# Reading a nanobody interface with MsrB

The target was peptide methionine sulfoxide reductase MsrB, an enzyme that repairs oxidized methionine.

Target sequence: MGNSENGGAGAARHPGYDLAPPGDAQRAALVDALSEEERRVLLHHGTEAPFCGVFLDNKHEGTYCCRLCGLPLFRSSAKFDSGTGWPSFFAPFDPAHVRRLHDRSHGMERTEIVCARCGSHLGHVFPDGPPPTFERHCLNSVSLSFVDRGAPWPDPLRRGGAEAASAD

Starting nanobody: QVQLVESGGGLVQAGGSLRLSCAASGSTISIYPLGWYRQAPGKERELVAAINRGGSRTYYADSVKGRFTISRDNAKNTVYLQMNSLKPEDTAVYYCAAYDPRTNTEYWGQGTQVTVSS

The two are predicted to dock like this:
């Protein structure tokens, strides 16, 4: 009996997603549809006020996707109550969907996280989260859209593949 | 890919102690948060203890706090579970697990049986 891979939510990879960035015209059209607050956060590294985000208390089962390009970023099963006033996740949907950047702004050293496909600002990751990862991915709600389990994935880039399927 | 092999299980009387070891090969454990899980017959697998990559943070299930201690020795590529003051309800198969945050993959050992007689 050999070792087998077994894990909860977030353990399996989803290799069918096309991670190439949107082209300039397509990105511009998507940005044009954002609210001013969404632009402030997604494009300009703003942070939404604590305890104000729509997904802080969301308990529905489903997937949190990039507000701009629709890439799945976090599963509801990785969400936990951190007490910080922002929605928090211990693992991404797929680590390849989130890119980490060093952030020295405001005299602090933090690790910024952005959508790996479109570059939109999501928030930061901290080493103070719960098992199994001990990481806290701290997100702005305005950077996310929510897809209930079983609903069709958003596919604003018209990429098909895994994005043509229903959300699990 | 990391491979994990547990050892140190066995039969022990209530109140006794056991030390489980989990030796890793194929990759260094220094990049993984590690955990010990257990599964009793007819029950779901549950997390018992976990330790982060650097060893500075640990987690324990309420049922084992104060009795069990997880530790890691990255130089020996090994994680341990010291189990003291054992109770019959601790009887289970114990599994070592490593979480690879680069792929969201958990790697599991084959398990080692712990049986606590009353």
């Amino acid at each position: 009996m050999g070792n087998s891979e077994n894990g909860g939510a977030g353990a399996a990879r989803h290799p069918g997603y096309d991670l190439a960035p949107p082209g300039d015209a397509q990105r511009a059209a998507l940005v044009d549809a954002l609210s001013e607050e969404e632009r402030r956060v997604l494009l300009h590294h703003g942070t939404e006020a604590p305890f104000c985000g729509v997904f802080l208390d969301n308990k529905h089962e489903g997937t949190y996707c990039c507000r701009l390009c629709g890439l799945p970023l976090f599963r509801s099963s990785a969400k936990f109550d951190s007490g910080t006033g922002w929605p928090s996740f211990f693992a991404p949907f797929d680590p390849a969907h989130v890119r980490r950047l060093h952030d020295r702004s405001h005299g602090m050293e933090r690790t910024e996280i952005v959508c790996a496909r479109c570059g939109s600002h999501l928030g930061h990751v901290f080493p103070d989260g719960p098992p199994p990862t001990f990481e806290r991915h701290c997100l702005n709600s305005v950077s996310l859209s929510f897809v209930d389990r079983g609903a069709p994935w958003p596919d604003p880039l018209r990429r098909g593949g895994a994005e043509a399927a229903s959300a699990d | 890919q990391v491979q994990l092999v547990e050892s140190g299980g066995g039969l022990v009387q209530a109140g006794g102690s056991l030390r489980l070891s989990c030796a890793a090969s194929g990759s260094t454990i220094s990049i993984y948060p590690l955990g010990w899980y257990r599964q009793a017959p007819g029950k779901e697998r549950e997390l018992v203890a976990a330790i982060n990559r650097g060893g500075s943070r640990t987690y324990y299930a309420d049922s084992v706090k104060g009795r069990f201690t997880i530790s890691r020795d990255n130089a020996k590529n090994t994680v341990y579970l010291q189990m003291n003051s054992l109770k019959p309800e601790d009887t289970a198969v114990y599994y070592c697990a490593a979480y690879d945050p680069r792929t969201n993959t958990e790697y599991w050992g084959q398990g080692t049986q712990v049986t606590v007689s009353s």

Residues are numbered sequentially along each chain, without an antibody numbering scheme. All structures and binding changes came from computation, not experiment.

The nanobody began against two stretches of the target. Binder Leu47, Ala50 and Tyr59 surrounded target Pro131, while binder Pro33, Ala50, Asn52 and Arg57 gathered around target Phe134. From CDR3, Tyr99 lay against target Pro132 and Thr133, and Asn104 reached the other stretch, at Pro92 to Pro95. Each design was compared with the parent sequence, the best found up to that point.

## 1. Positions 33 and 57

Binder proline 33 was changed to valine and arginine 57 to glutamine. The proline had touched target Thr133 and Phe134, and the arginine Asp128 and Phe134. The pair was evaluated for binding, and the prediction was strongly unfavorable. No reliable complex emerged. Losing the proline's rigidity or the arginine's charge near Asp128 could have been responsible.

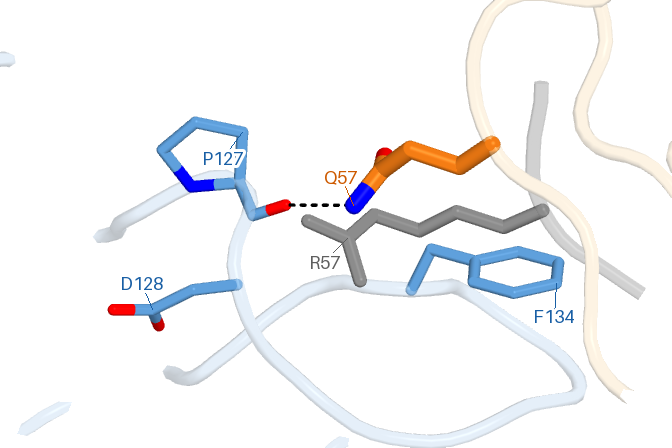
Arginine 57 to glutamine near target Pro127, Asp128 and Phe134, with the old side chain gray, the new one orange and target residues blue. These views use one predicted model apiece and draw its polar contacts as dashes; some don't hold up in repeat predictions, and the text doesn't count them.

## 2. Positions 104 and 105

Binder asparagine 104 became phenylalanine and threonine 105 became isoleucine. Asn104 had hydrogen-bonded to the backbone of target Pro92 and Phe93 and rested on Pro95; Thr105 had grazed target Glu5. These substitutions greatly weakened predicted affinity, leaving no dependable pose. A phenylalanine side chain cannot make those hydrogen bonds, which may have contributed.

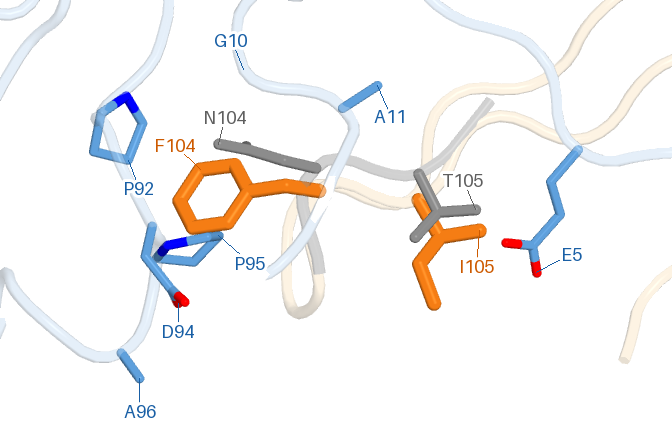
Asparagine 104 to phenylalanine and threonine 105 to isoleucine, overlaid on the parent's pose near target Glu5, Pro92 and Pro95.

## 3. Positions 103 and 104

Binder threonine 103, which had brushed target Arg13 and Pro95, became tryptophan, and the backbone-bonding asparagine 104 became leucine. The complex was predicted to bind far less tightly than the parent's, and its geometry was uncertain. Leucine roughly matches asparagine in size but lacks its polar amide, although the bulky tryptophan was also a suspect.

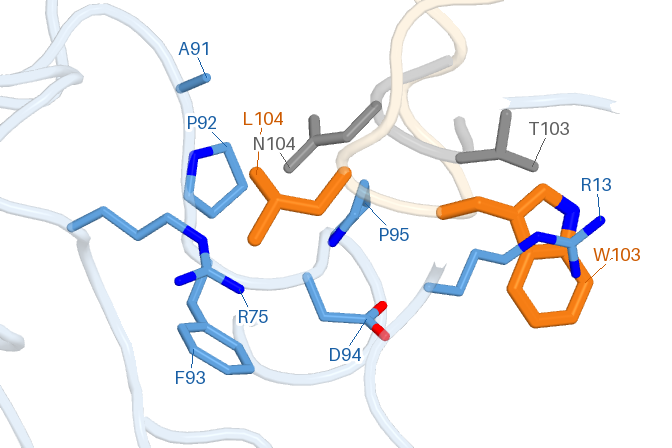
Threonine 103 to tryptophan and asparagine 104 to leucine near target Arg13, Pro92, Phe93 and Pro95.

## 4. Positions 52 and 107

Binder asparagine 52, which had lain against target Phe134, became tyrosine, and tyrosine 107, marginally touching target Glu5, became valine. Under this variant, the modelled interaction was strongly disfavored. The nanobody could not be placed reliably, perhaps because a large ring at 52 crowded Phe134.

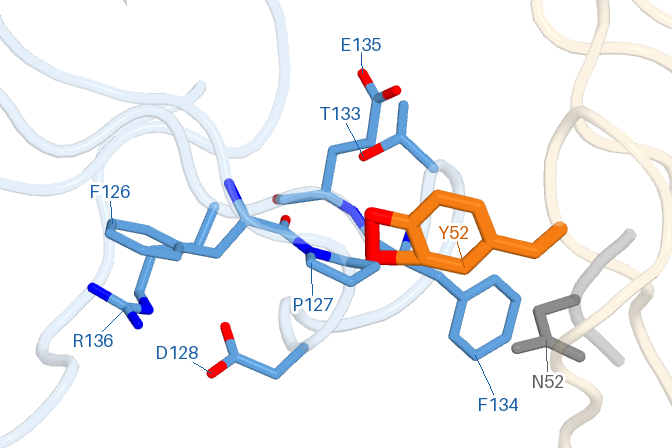
Asparagine 52 to tyrosine near target Asp128, Phe134 and Arg136.

## 5. Positions 57, 99, 102 and 107

Binder arginine 57 became asparagine, tyrosine 99 leucine, arginine 102 asparagine and tyrosine 107 leucine. Arg57 had contacted target Asp128 and Phe134, and Tyr99 target Pro132 and Thr133; the others had skimmed Pro95 and Glu5, respectively. The computed verdict was strongly unfavorable, with no trustworthy pose. Shortening two contact residues at once plausibly removed too much packing.

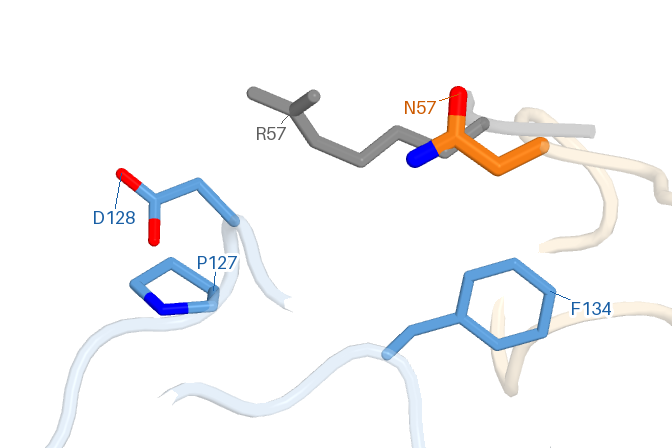
Arginine 57 to asparagine near target Pro127, Asp128 and Phe134.

## 6. Positions 52, 99, 102 and 103

Binder asparagine 52 became arginine, tyrosine 99 phenylalanine, arginine 102 glutamine and threonine 103 valine. Asn52 had met target Phe134 and Tyr99 target Pro132 and Thr133, while the other two lay at the fringe near Pro95. Predicted affinity fell sharply, and no convincing complex formed. Extra bulk at 52 was again a possible cause, as was losing the tyrosine hydroxyl.

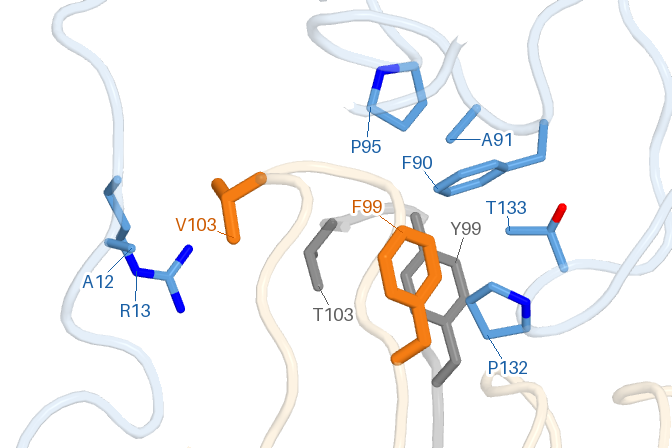
Tyrosine 99 to phenylalanine and threonine 103 to valine near target Arg13, Pro95, Pro132 and Thr133.

## 7. Positions 101 and 102

Binder proline 101 became leucine and arginine 102 became serine. Both had only grazed target Pro95. The complex was predicted to bind more tightly, and this design became the parent sequence. The pose shifted, with Leu101 settling against target Thr133 and Ser102 staying marginal. New packing or a less constrained CDR3 backbone may have helped, but the substitutions were not tested separately.

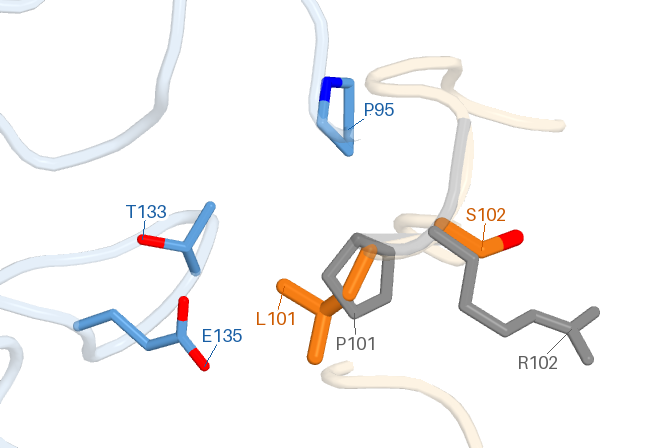
Proline 101 to leucine and arginine 102 to serine near target Pro95, Thr133 and Glu135.

## 8. Positions 33, 101, 102 and 104

Binder proline 33 became asparagine, leucine 101 threonine, serine 102 glutamate and asparagine 104 glutamine. Pro33 had touched target Thr133 and Phe134, Leu101 Thr133, and Ser102 just the edge of Pro95. Asn104 had rested on Pro95 and bonded to the Pro92 backbone.

The modelled interaction was essentially unaffected, and the parent sequence stayed. Asn33 hydrogen-bonded to the backbone of target Pro132 and Thr133, Thr101 still met Thr133, and Gln104 kept the bond to Pro92. Amides apparently suited these exposed backbone groups, without a net gain.

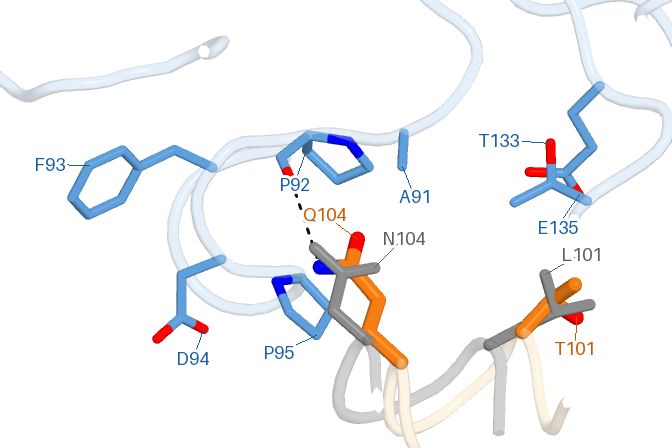
Asparagine 104 to glutamine and leucine 101 to threonine near target Pro92, Pro95 and Thr133.

## 9. Positions 33 and 104

Binder proline 33, beside target Thr133 and Phe134, became isoleucine, and asparagine 104, bonded to the target Pro92 backbone, became aspartate. The prediction was strongly unfavorable, with no settled pose. Aspartate cannot normally donate a hydrogen bond to a backbone carbonyl, and isoleucine, branched like the valine of design 1, may have fitted poorly.

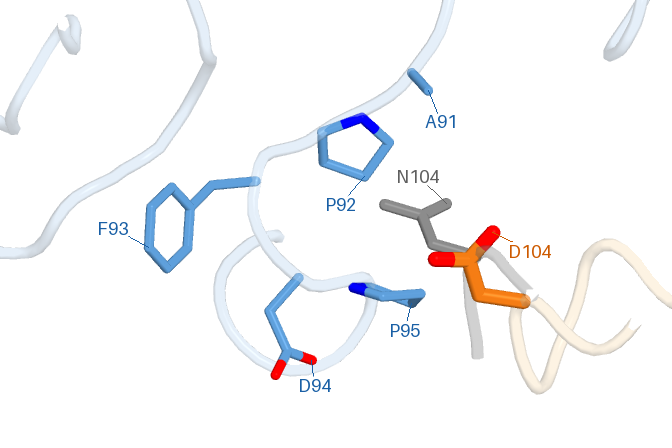
Asparagine 104 to aspartate near target Pro92, Phe93 and Pro95.

## 10. Positions 59 and 101

Binder tyrosine 59, against target Pro131, became phenylalanine, and leucine 101, against target Thr133, became methionine. The pair improved predicted affinity and was carried forward. Phe59 now also touched target Phe134, Met101 extended to Glu135, and binder Pro33 traded Thr133 for Pro132. Broader packing was a likely explanation, though neither substitution could be credited alone.

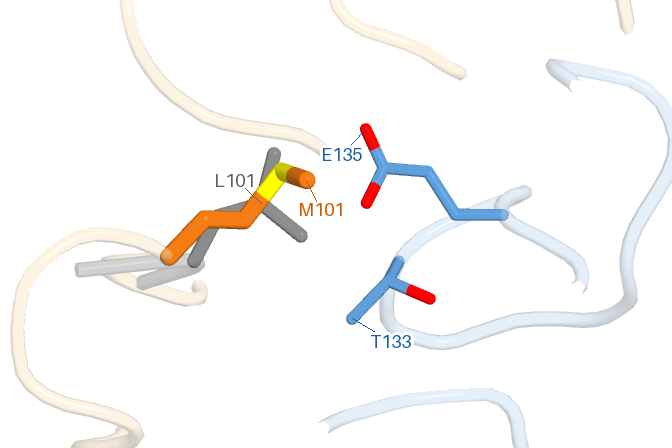
Leucine 101 to methionine near target Thr133 and Glu135.

## 11. Positions 51, 52, 59 and 99

Binder isoleucine 51 became methionine, asparagine 52 glycine, phenylalanine 59 histidine and tyrosine 99 glutamate. The first three had touched target Phe134, Ile51 only faintly; Phe59 had also met Pro131, and Tyr99 Pro132 and Thr133. The complex was predicted to bind far less tightly and had no reliable arrangement. Together, the substitutions probably stripped too much packing from this largely nonpolar loop.

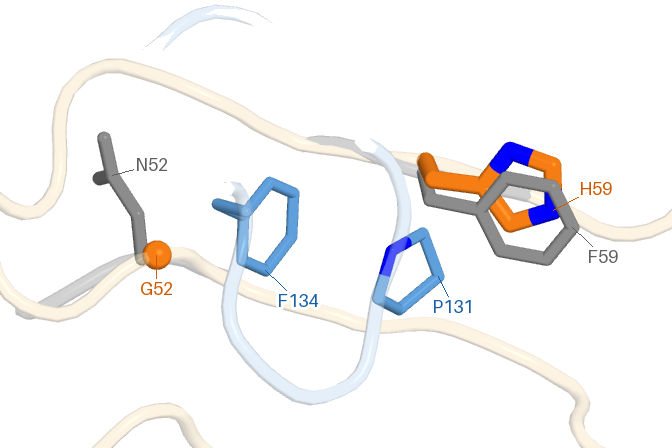
Phenylalanine 59 to histidine and asparagine 52 to glycine, overlaid on the parent's pose near target Pro131 and Phe134.

## 12. Positions 59 and 101

Binder phenylalanine 59, touching target Pro131 and Phe134, returned to tyrosine, and methionine 101, touching Thr133 and Glu135, became threonine. The modelled interaction was disfavored. Tyr59 kept only Pro131 and Thr101 only Thr133, while binder Pro33 moved back from Pro132 to Thr133. Threonine seemed too short to reach Glu135, though the change at 59 may also have mattered.

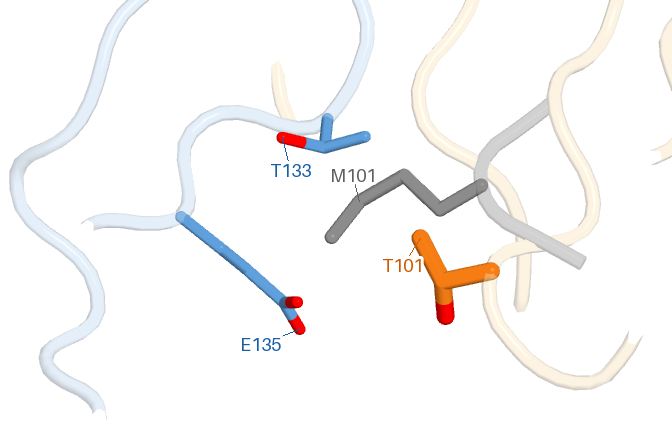
Methionine 101 to threonine near target Thr133 and Glu135.

## 13. Positions 51 and 102

Binder isoleucine 51 became phenylalanine and serine 102 became tryptophan. They had made only glancing contact with target Phe134 and Pro95, respectively. The computed effect was strongly unfavorable, and no credible pose remained. Such slight contacts did not explain the loss; position 51 usually faces the nanobody core, where a ring might have disturbed CDR2.

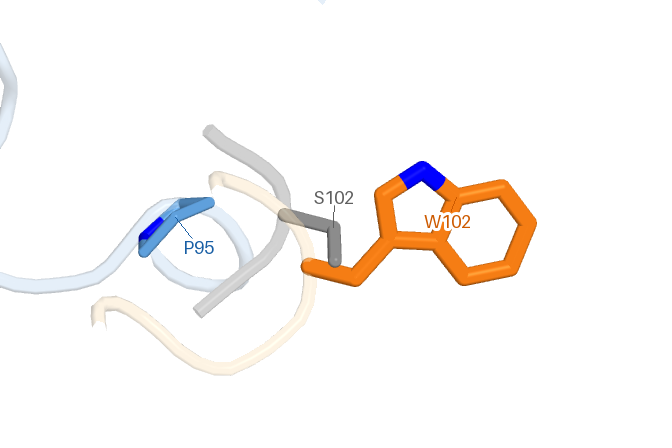
Serine 102 to tryptophan, overlaid on the parent's pose near target Pro95.

## 14. Positions 59 and 104

Binder phenylalanine 59, against target Pro131 and Phe134, became histidine. Asparagine 104, resting on target Pro95 and bonded to the Pro92 and Phe93 backbone, became tyrosine. The substitutions weakened predicted affinity.

Tyr104 touched target Ala91, Pro92, Pro95 and Thr133 and hydrogen-bonded to target Arg100 and Glu135, but the backbone bonds were gone. His59 lost Phe134, and binder Pro33 lost Pro132. The new contacts apparently did not make up for those surrendered.

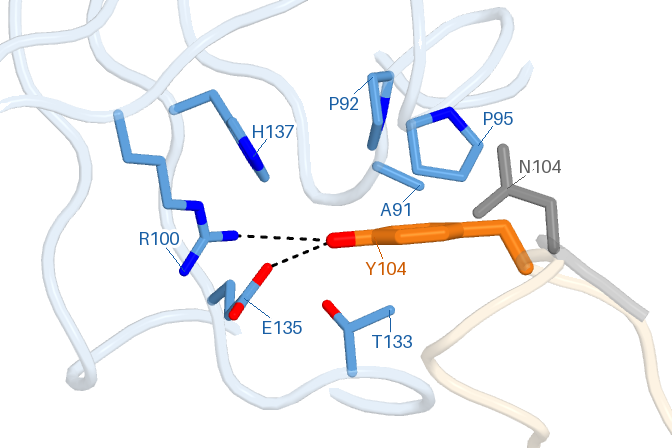
Asparagine 104 to tyrosine near target Pro92, Pro95, Arg100 and Glu135.

## 15. Positions 56, 59, 101 and 105

Binder serine 56 became threonine, phenylalanine 59 tyrosine, methionine 101 leucine and threonine 105 glutamate. Phe59 had touched target Pro131 and Phe134, and Met101 Thr133 and Glu135; the others had no lasting target contact. The complex was predicted to bind more tightly, making this the parent sequence.

Tyr59 touched only Pro131, Leu101 held both Thr133 and Glu135, and binder Pro33 regained Thr133. This sequence differed from design 7 only by Thr56 and Glu105, which made no lasting target contact either, so their joint benefit was presumably indirect.

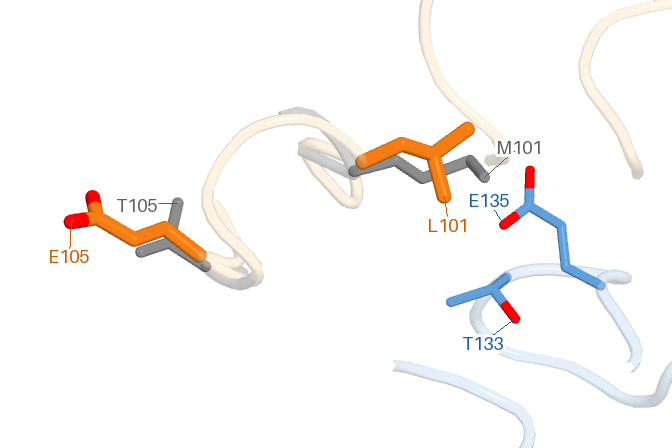
Methionine 101 to leucine and threonine 105 to glutamate, with target Thr133 and Glu135.

## 16. Positions 99 and 101

Binder tyrosine 99, against target Pro132 and Thr133, became arginine, and leucine 101, against Thr133 and Glu135, became glutamine. The modelled interaction was strongly disfavored, with no dependable pose. Replacing a ring and a nonpolar chain with flexible polar groups probably undermined packing around Thr133.

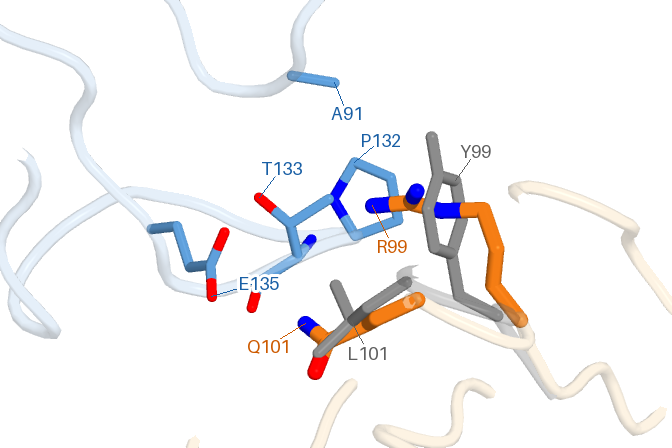
Tyrosine 99 to arginine and leucine 101 to glutamine, overlaid on the parent's pose near target Pro132, Thr133 and Glu135.

## What the predictions favored

Design 15 was the best overall, with a confidently modelled interface and far better predicted binding than the start. It carried serine 56 to threonine, proline 101 to leucine, arginine 102 to serine and threonine 105 to glutamate.

Final nanobody: QVQLVESGGGLVQAGGSLRLSCAASGSTISIYPLGWYRQAPGKERELVAAINRGGTRTYYADSVKGRFTISRDNAKNTVYLQMNSLKPEDTAVYYCAAYDLSTNEEYWGQGTQVTVSS

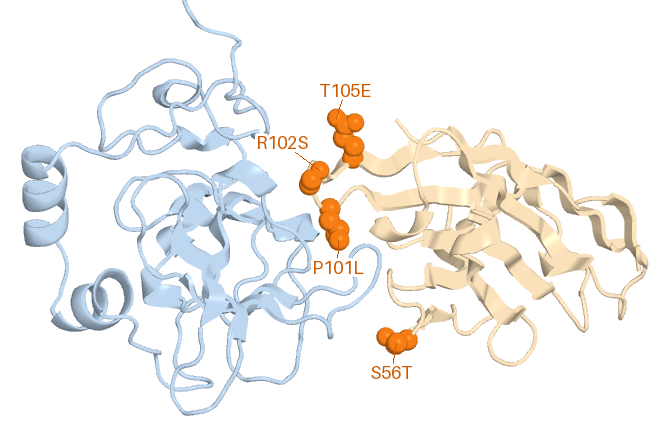
The final complex, with the target pale blue, the binder pale orange and side chains that differ from the start as orange spheres.

The predictions favored close packing around target Pro131 to Glu135. That meant binder Leu47 and tyrosine or phenylalanine at 59 against Pro131, compact Pro33, Ala50 and Asn52 around Phe134, and Tyr99 over Pro132 and Thr133. Position 101 suited leucine or methionine, nonpolar and long enough to span Thr133 and Glu135.

Polar contacts flanked this patch. Binder Arg57 lay against target Asp128 and Phe134 and bonded to the Gly129 backbone. Position 104 suited an amide able to bond to the target backbone at Pro92, either asparagine or, in one neutral design, glutamine.

Designs were predicted to suffer when they replaced Arg57, Tyr99 or Asn52, put valine or isoleucine at 33 or histidine at 59, removed the amide at 104, or placed tryptophan at 102 or 103. Every such substitution came with others, so these are patterns to avoid rather than proven individual causes.